Designing a minibinder for a bacterial Knr4/Smi1-like protein

How does a small protein grip a surface crowded with carboxylates and broken up by glycine-rich loop? Acidic side chains are costly to strip of water unless they receive a partner, while glycines offer little but backbone. This is the problem a 73-residue minibinder faces on its target, a bacterial Knr4/Smi1-like domain-containing protein. All structures and outcomes here come from computation, not from measurement at the bench.

The target sequence is: MNGRINDLMTRLGDKGSFTKVAPTQEMLAEVEEKLGFIVPEQFLEYLNIYSHGGIGFEILGVGFDGSISFLEETLEYREDGLPDSLLVIENCDEWLYCIDVNTGEVVSWSIDEDPRVEYACFDDYLVDRLNDAIENL

The starting binder is: PPKPPKYASNREYLQDLAARLFVRARAGDYKEAKRYLKQMQRVVAYSPELADLFEEIVAEIDGEGFLEPVLAQ

A model of the two together, with the target as the first chain:
Amino acid sequence: MNGRINDLMTRLGDKGSFTKVAPTQEMLAEVEEKLGFIVPEQFLEYLNIYSHGGIGFEILGVGFDGSISFLEETLEYREDGLPDSLLVIENCDEWLYCIDVNTGEVVSWSIDEDPRVEYACFDDYLVDRLNDAIENL
Amino acid sequence: PPKPPKYASNREYLQDLAARLFVRARAGDYKEAKRYLKQMQRVVAYSPELADLFEEIVAEIDGEGFLEPVLAQ
Repeated sequence: MNGRINDLMTRLGDKGSFTKVAPTQEMLAEVEEKLGFIVPEQFLEYLNIYSHGGIGFEILGVGFDGSISFLEETLEYREDGLPDSLLVIENCDEWLYCIDVNTGEVVSWSIDEDPRVEYACFDDYLVDRLNDAIENL
Repeated sequence: PPKPPKYASNREYLQDLAARLFVRARAGDYKEAKRYLKQMQRVVAYSPELADLFEEIVAEIDGEGFLEPVLAQ
């Protein structure tokens, strides 16, 4: 895990709430079968430690009931025109944050709009989200 | 896009999702209200201390007559 993320998670302490349910190999195989791509490495590293949760935000992961929320949301929004290379990682109401699996970038996407690159990679996205959460404590 | 709204706690986040749900349900937009209900259910799943508050909010949703049409989406 990125050392910047480790430092920020330490500063959050017990204020963040995360399921910490790592995806199983069977779950990862289901994601690949249904989406046509594998979970990007940086997001998988995050899922293996924290998974679904946040504080005042909601990064999609694996629920305590075994639900794969990033898979469910990605499939749902594909019905609304989400490009096939995008993996939904957070629903921000007016837009989605997604990983573009072809580039590793994090993009914002809204129905009927083109994706806009917001971060160079998942770790940069997560650092920004954690900084914002810490600032709002 | 602008930054997402910032919340100091998952309790504030849950309460804002509820407020958004009621706005949509009162406007008859039960599809969007259901999306907020799903988000609320997920918040409670990783913040189980909020379960009692969630039950109170669901009772309010039901008391205004929105629960059945929202779940039917």

Every change is made in the binder. Each mutant is compared with the parent sequence, meaning the best design up to that point, and its changes are carried forward only where stated.

Is predicted binding diminished by Tyr7Ile, in a loop where the tyrosine rests on target Gly56 and its backbone hydrogen-bonds to target Asn136? No, it is enhanced, and this mutant becomes the parent sequence. Isoleucine keeps the Gly56 contact, but the hydrogen bond goes, as does one from binder Tyr46 to the target backbone. A compact nonpolar side chain may fit better, though the contacts do not explain the gain.

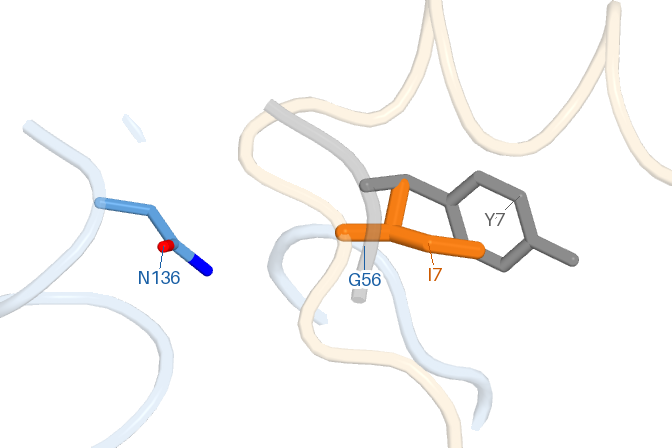
Tyr7Ile beside target Gly56 and Asn136, with the old side chain gray, the new one orange and target residues blue. Only one of the repeated predictions is pictured each time, with dashes for its possible hydrogen bonds; the description keeps to bonds found in a majority of the models.

Is Pro1Ala an upgrade at the binder's tip, where proline lies against target Glu118? No, the prediction is more of a sidegrade. Alanine only grazes target Arg116 and Glu118, which suggests that the proline's contact is worth little.

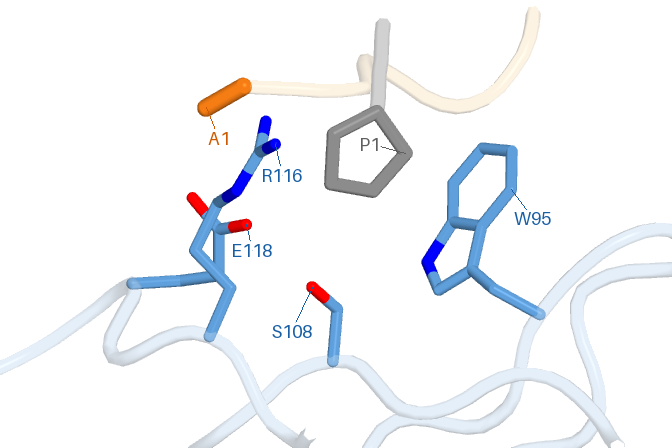
Pro1Ala with target Trp95, Ser108, Arg116 and Glu118.

Should I expect Pro1Arg, replacing that same proline on target Glu118, to boost binding? No, expect no real difference. Arginine lies along target Glu118 and Tyr119 and forms a salt bridge with Asp128. At a chain end, the ion pair may barely repay the cost of immobilizing a long side chain.

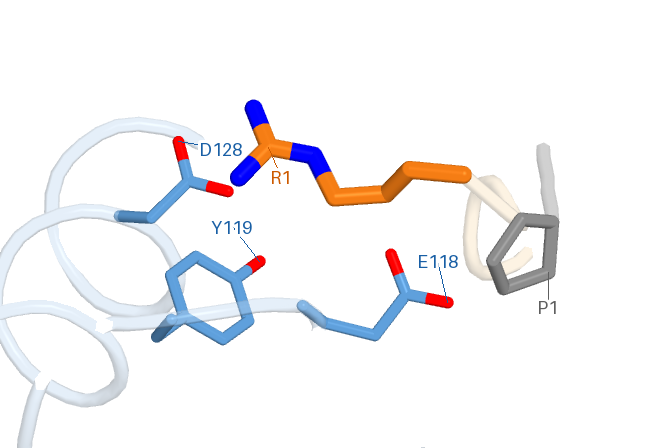
Pro1Arg near target Glu118, Tyr119 and Asp128, with the old binder laid onto the new pose.

Is predicted binding lower or higher after Asn10Leu, in the first helix, where asparagine hydrogen-bonds to the backbone of target Gly54 and Gly56? Lower. Leucine touches target Ser17 instead, and binder Lys6 loses its salt bridge to target Asp132. The glycine loop probably needs a polar partner for its exposed backbone, which a hydrocarbon side chain cannot provide.

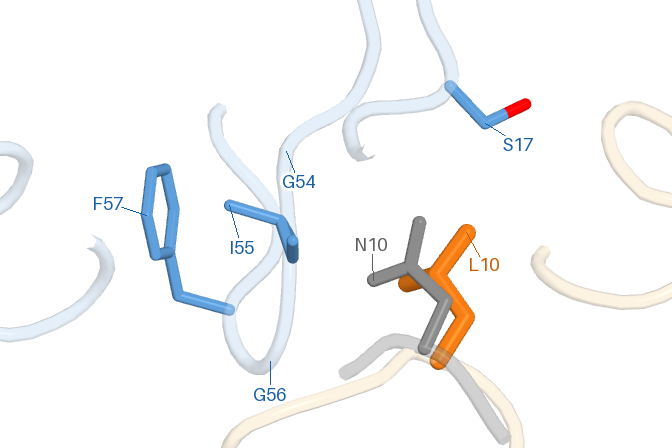
Asn10Leu with target Ser17 and the loop from Gly54 to Phe57.

How would Pro1Trp+Ser9Arg alter engagement, given that the proline touches target Glu118 and the loop serine just brushes target Gly56? It greatly weakens predicted engagement. Tryptophan scarcely reaches target Arg116 and Glu118, and arginine still only brushes Gly56. Such light contacts do not explain the loss, and neither change can be blamed separately.

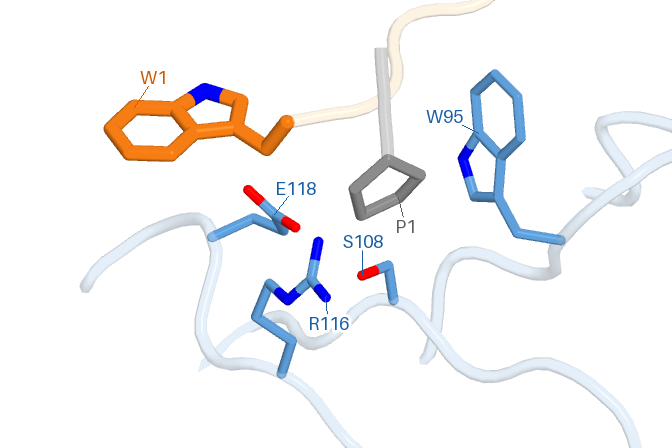
Pro1Trp with target Trp95, Ser108, Arg116 and Glu118.

How well does the binder bind after Tyr13Arg, which replaces a first-helix ring lying across target Gly56, Phe57 and Glu58? Less well than before, the prediction says. Arginine keeps Gly56 and makes a salt bridge with Glu58, but loses Phe57. Even on an acidic target, an added ion pair seems a poor substitute for a flat ring covering this loop.

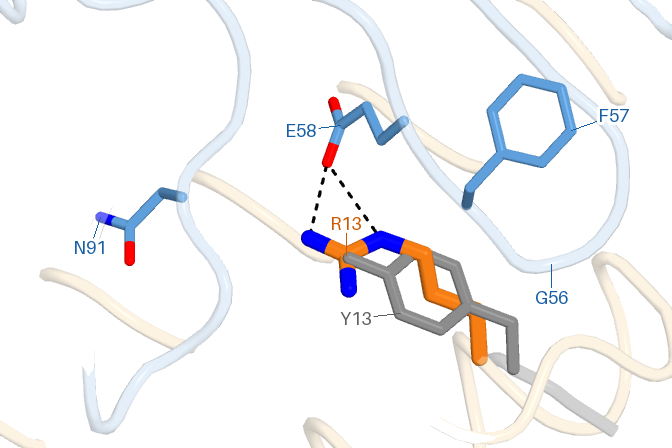
Tyr13Arg with target Gly56, Phe57, Glu58 and Asn91.

Is predicted binding diminished by Arg42Lys+Tyr46Glu, in the second helix, where the arginine pairs with target Glu58 and Glu73 and the tyrosine nestles among target Ser17, His52, Gly53 and Glu58? Yes, severely. The binder can no longer be placed reliably on the target, so its new contacts are unknown. Lysine lacks arginine's broad hydrogen-bonding head, and glutamate swaps a ring for a negative charge, so either could contribute.

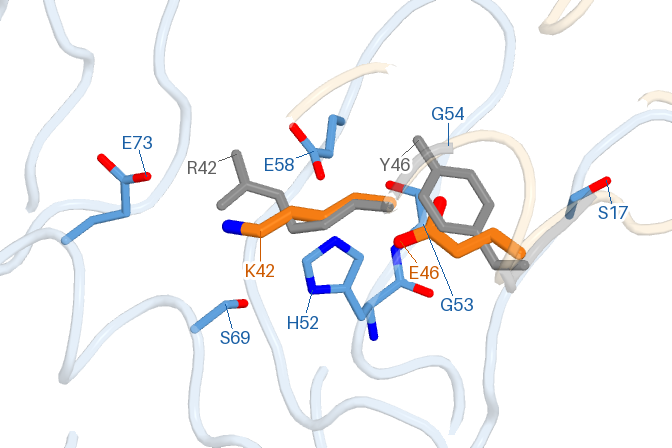
Arg42Lys+Tyr46Glu laid onto the earlier design's pose, near target Ser17, His52, Glu58 and Glu73.

Is Ser47Tyr an upgrade in the loop after the second helix, where serine hydrogen-bonds to target Ser17? No, it is a predicted downgrade. Tyrosine also bonds to Ser17 and leans against it, but far along the chain, binder Lys6 loses its salt bridges to target Asp132 and Glu135. Accommodating the bulky ring may shift how the whole binder sits.

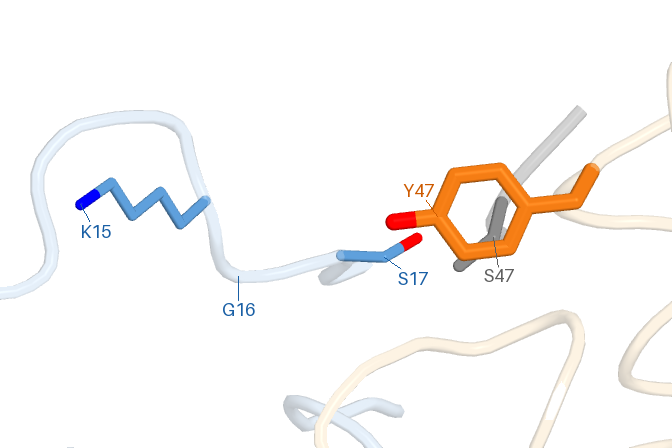
Ser47Tyr with target Lys15, Gly16 and Ser17.

Should I expect a boost from Ala8Ser, at a loop position resting on target Asn136? No, expect binding to stay much the same. Serine keeps that contact, and its hydroxyl apparently finds no partner on the target.

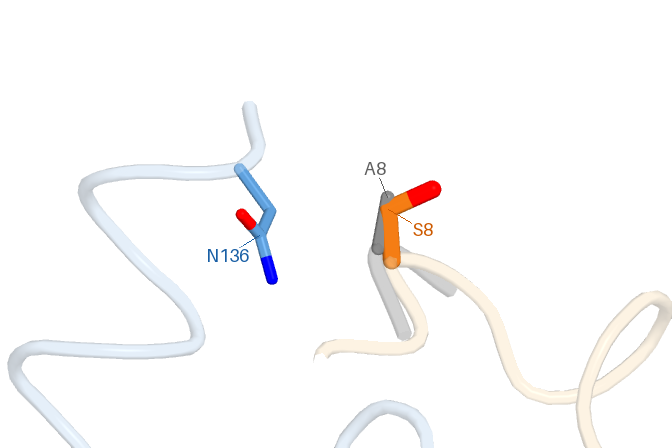
Ala8Ser beside target Asn136.

Is predicted binding lower or higher after Tyr46Glu alone, replacing the ring held by target Ser17, His52, Gly53 and Glu58? Much lower. Again no dependable bound arrangement emerges, so this change is damaging enough even with binder Arg42 intact. It probably empties an aromatic site while bringing a negative charge near target Glu58. The effect of Arg42Lys by itself remains unknown.

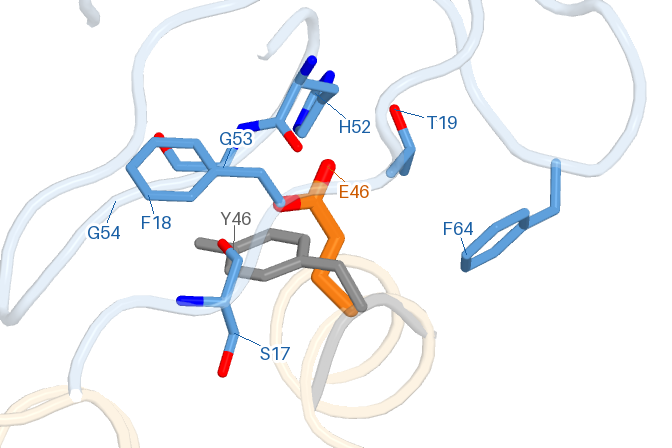
Tyr46Glu laid onto the earlier design's pose, near target Ser17, His52, Gly53 and Phe64.

How would Lys3Arg+Ile7Met alter engagement, where the lysine pairs with target Asp128 and Asp132 and the isoleucine touches target Gly56? It leaves predicted engagement about level. Arginine keeps both salt bridges, while methionine stays on Gly56 and restores the backbone hydrogen bond to target Asn136. However, binder Pro4 loses target Tyr97 and binder Lys6 loses target Asp132, so gains and losses along this loop may cancel.

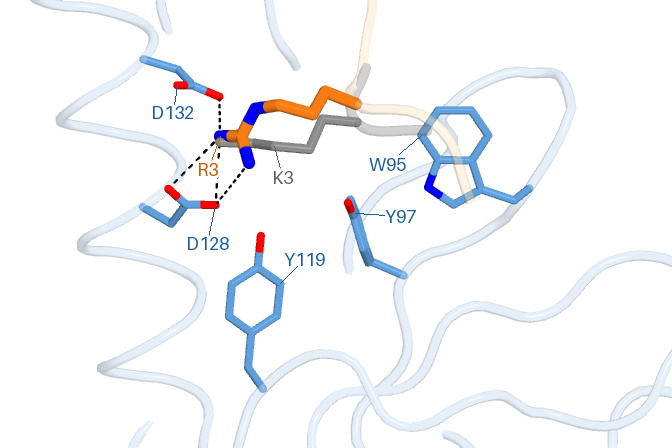
Lys3Arg with target Trp95, Tyr97, Asp128 and Asp132.

How well does the binder bind after Ala45Leu, at a second-helix position that only skims target Phe64? About as well as before, by prediction. Leucine comes near target Thr19, Phe64, Asp65 and Ser67 without settling against any of them. The added nonpolar surface probably stays too exposed to help.

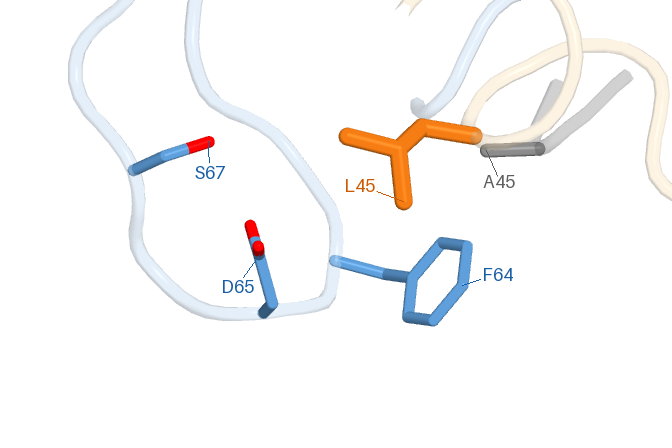
Ala45Leu with target Phe64, Asp65 and Ser67.

Is predicted binding diminished by Tyr13Phe, which takes the hydroxyl off the ring covering target Gly56, Phe57 and Glu58? No, it is enhanced, and the change joins Tyr7Ile in the parent sequence. Phenylalanine keeps the same neighbors, while binder Gln39 gains a hydrogen bond to target Glu58 and binder Tyr46 regains one to the backbone of target Phe57. Together with the arginine mutant, this suggests that the ring is the useful part and that the interface settles better without a polar tip here.

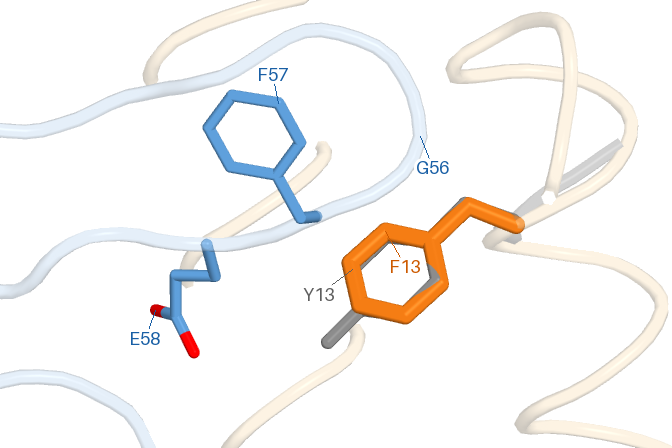
Tyr13Phe with target Gly56, Phe57 and Glu58.

Is Pro4Tyr+Asn10Glu an upgrade, where the loop proline sits against target Trp95, Tyr97 and Arg129 and the asparagine bonds to the backbone of target Gly54 and Gly56? No, it is computed to be a downgrade. Tyrosine keeps the proline's neighbors, reaches target Asp132 and hydrogen-bonds to Arg129, while glutamate bonds to the backbone of target Ile55 and Gly56. Binder Lys3, however, loses its salt bridges to target Asp128 and Asp132. That loss, or the extra negative charge facing an acidic protein, may outweigh the new contacts, but the two changes cannot be separated.

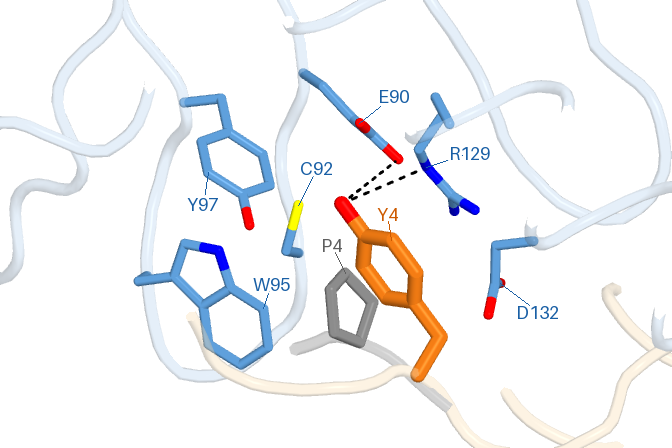
Pro4Tyr with target Trp95, Tyr97, Arg129 and Asp132.

Should I expect Asn10Leu to boost binding now that the binder carries Phe13, with the asparagine still bonded to target Gly54 and Gly56? No, expect a steep decline. This time the mutant has no trustworthy placement on the target. Leucine falls short in both backgrounds, supporting the inference that these backbone hydrogen bonds help anchor the binder.

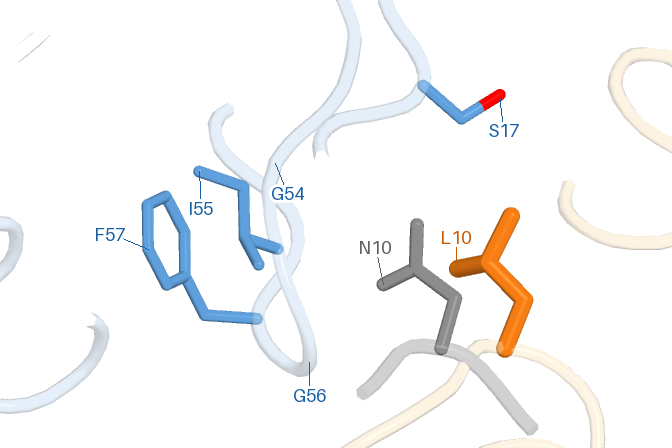
Asn10Leu with target Ser17, Gly54, Ile55, Gly56 and Phe57.

Is predicted binding lower or higher after Pro1Arg+Val23Glu, where the proline now rests on target Trp95 and Ser108 and the first-helix valine has no lasting target contact? Neither; it is essentially the same. Arginine pairs with target Glu118, glutamate finds no steady partner, and binder Pro4 slips off target Tyr97. Once more, a salt bridge at the tip seems to buy little.

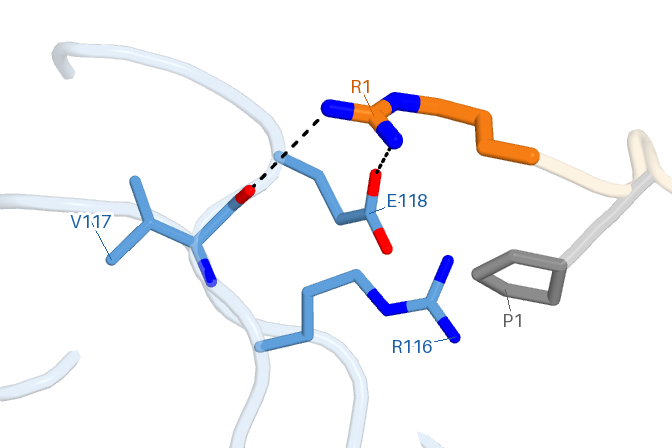
Pro1Arg near target Arg116, Val117 and Glu118, with the old binder laid onto the new pose.

How would Glu32Gln+Tyr36Leu alter engagement along the second helix, where the glutamate has no stable target contact and the tyrosine touches and hydrogen-bonds to target Asp93? It greatly strengthens predicted engagement, and both changes enter the parent sequence. Glutamine hydrogen-bonds to the side chain and backbone of Asp93, while leucine lies against that same residue. Removing a negative charge may help, as may trimming a bulky ring, but this mutant cannot apportion the credit.

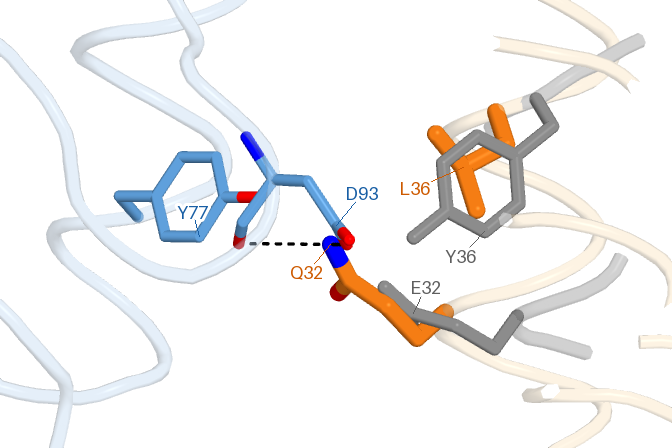
Glu32Gln+Tyr36Leu with target Tyr77 and Asp93.

How well does the binder bind after Gln32Asp, replacing the glutamine bonded to target Asp93? About as well as before, in the prediction, so glutamine stays. Aspartate makes no lasting target contact. Since the hydrogen bonds vanish and a negative charge returns at no evident cost, Tyr36Leu looks the likelier source of the preceding gain, although it is never tested alone.

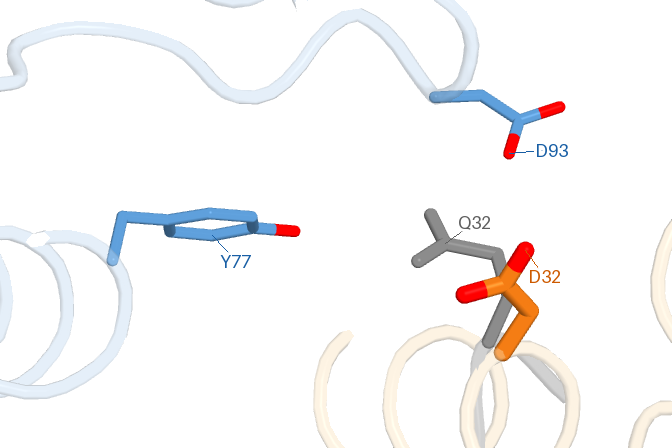
Gln32Asp with target Tyr77 and Asp93.

Which design comes out best overall? It is Tyr7Ile+Tyr13Phe+Glu32Gln+Tyr36Leu, which is predicted to bind far better than the starting binder and has a confidently modelled interface.

Its sequence is: PPKPPKIASNREFLQDLAARLFVRARAGDYKQAKRLLKQMQRVVAYSPELADLFEEIVAEIDGEGFLEPVLAQ

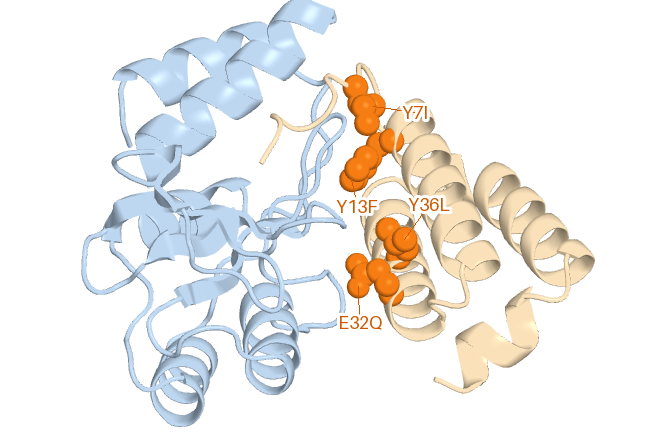
The whole final complex, with the target pale blue, the binder pale orange and the side chains that differ from the start as orange spheres.

What does this target want from a binder? The predictions favor a close fit around the target loop from His52 to Glu58, with binder Asn10 hydrogen-bonding to its backbone and the rings of binder Phe13 and Tyr46 lying against it. They also favor nonpolar side chains over tyrosine at several binder positions: isoleucine at 7, phenylalanine at 13 and, probably, leucine at 36.

Around that core, the best model meets the target's acids with positive charge. Binder Lys3 pairs with target Asp128 and Asp132, binder Arg20 and Arg24 with target Asp93, binder Lys31, Arg35 and Lys38 with the target's Glu76 and Asp80 patch, and binder Arg42 with target Glu58 and Glu73. Binder Pro4 adds a nonpolar contact with target Trp95 and Tyr97. None of these positions is changed alone, so their individual worth is uncertain.

In the binder, the predictions argue against leucine at 10, arginine at 13, glutamate at 46 and a bulky ring in place of Ser47, and against the pairs Pro1Trp+Ser9Arg and Pro4Tyr+Asn10Glu. They are indifferent to alanine or arginine at 1, serine at 8, aspartate at 32 and leucine at 45. Overall, they favor preserving the backbone hydrogen bonds of binder Asn10 and refining nonpolar fit over adding further salt bridges.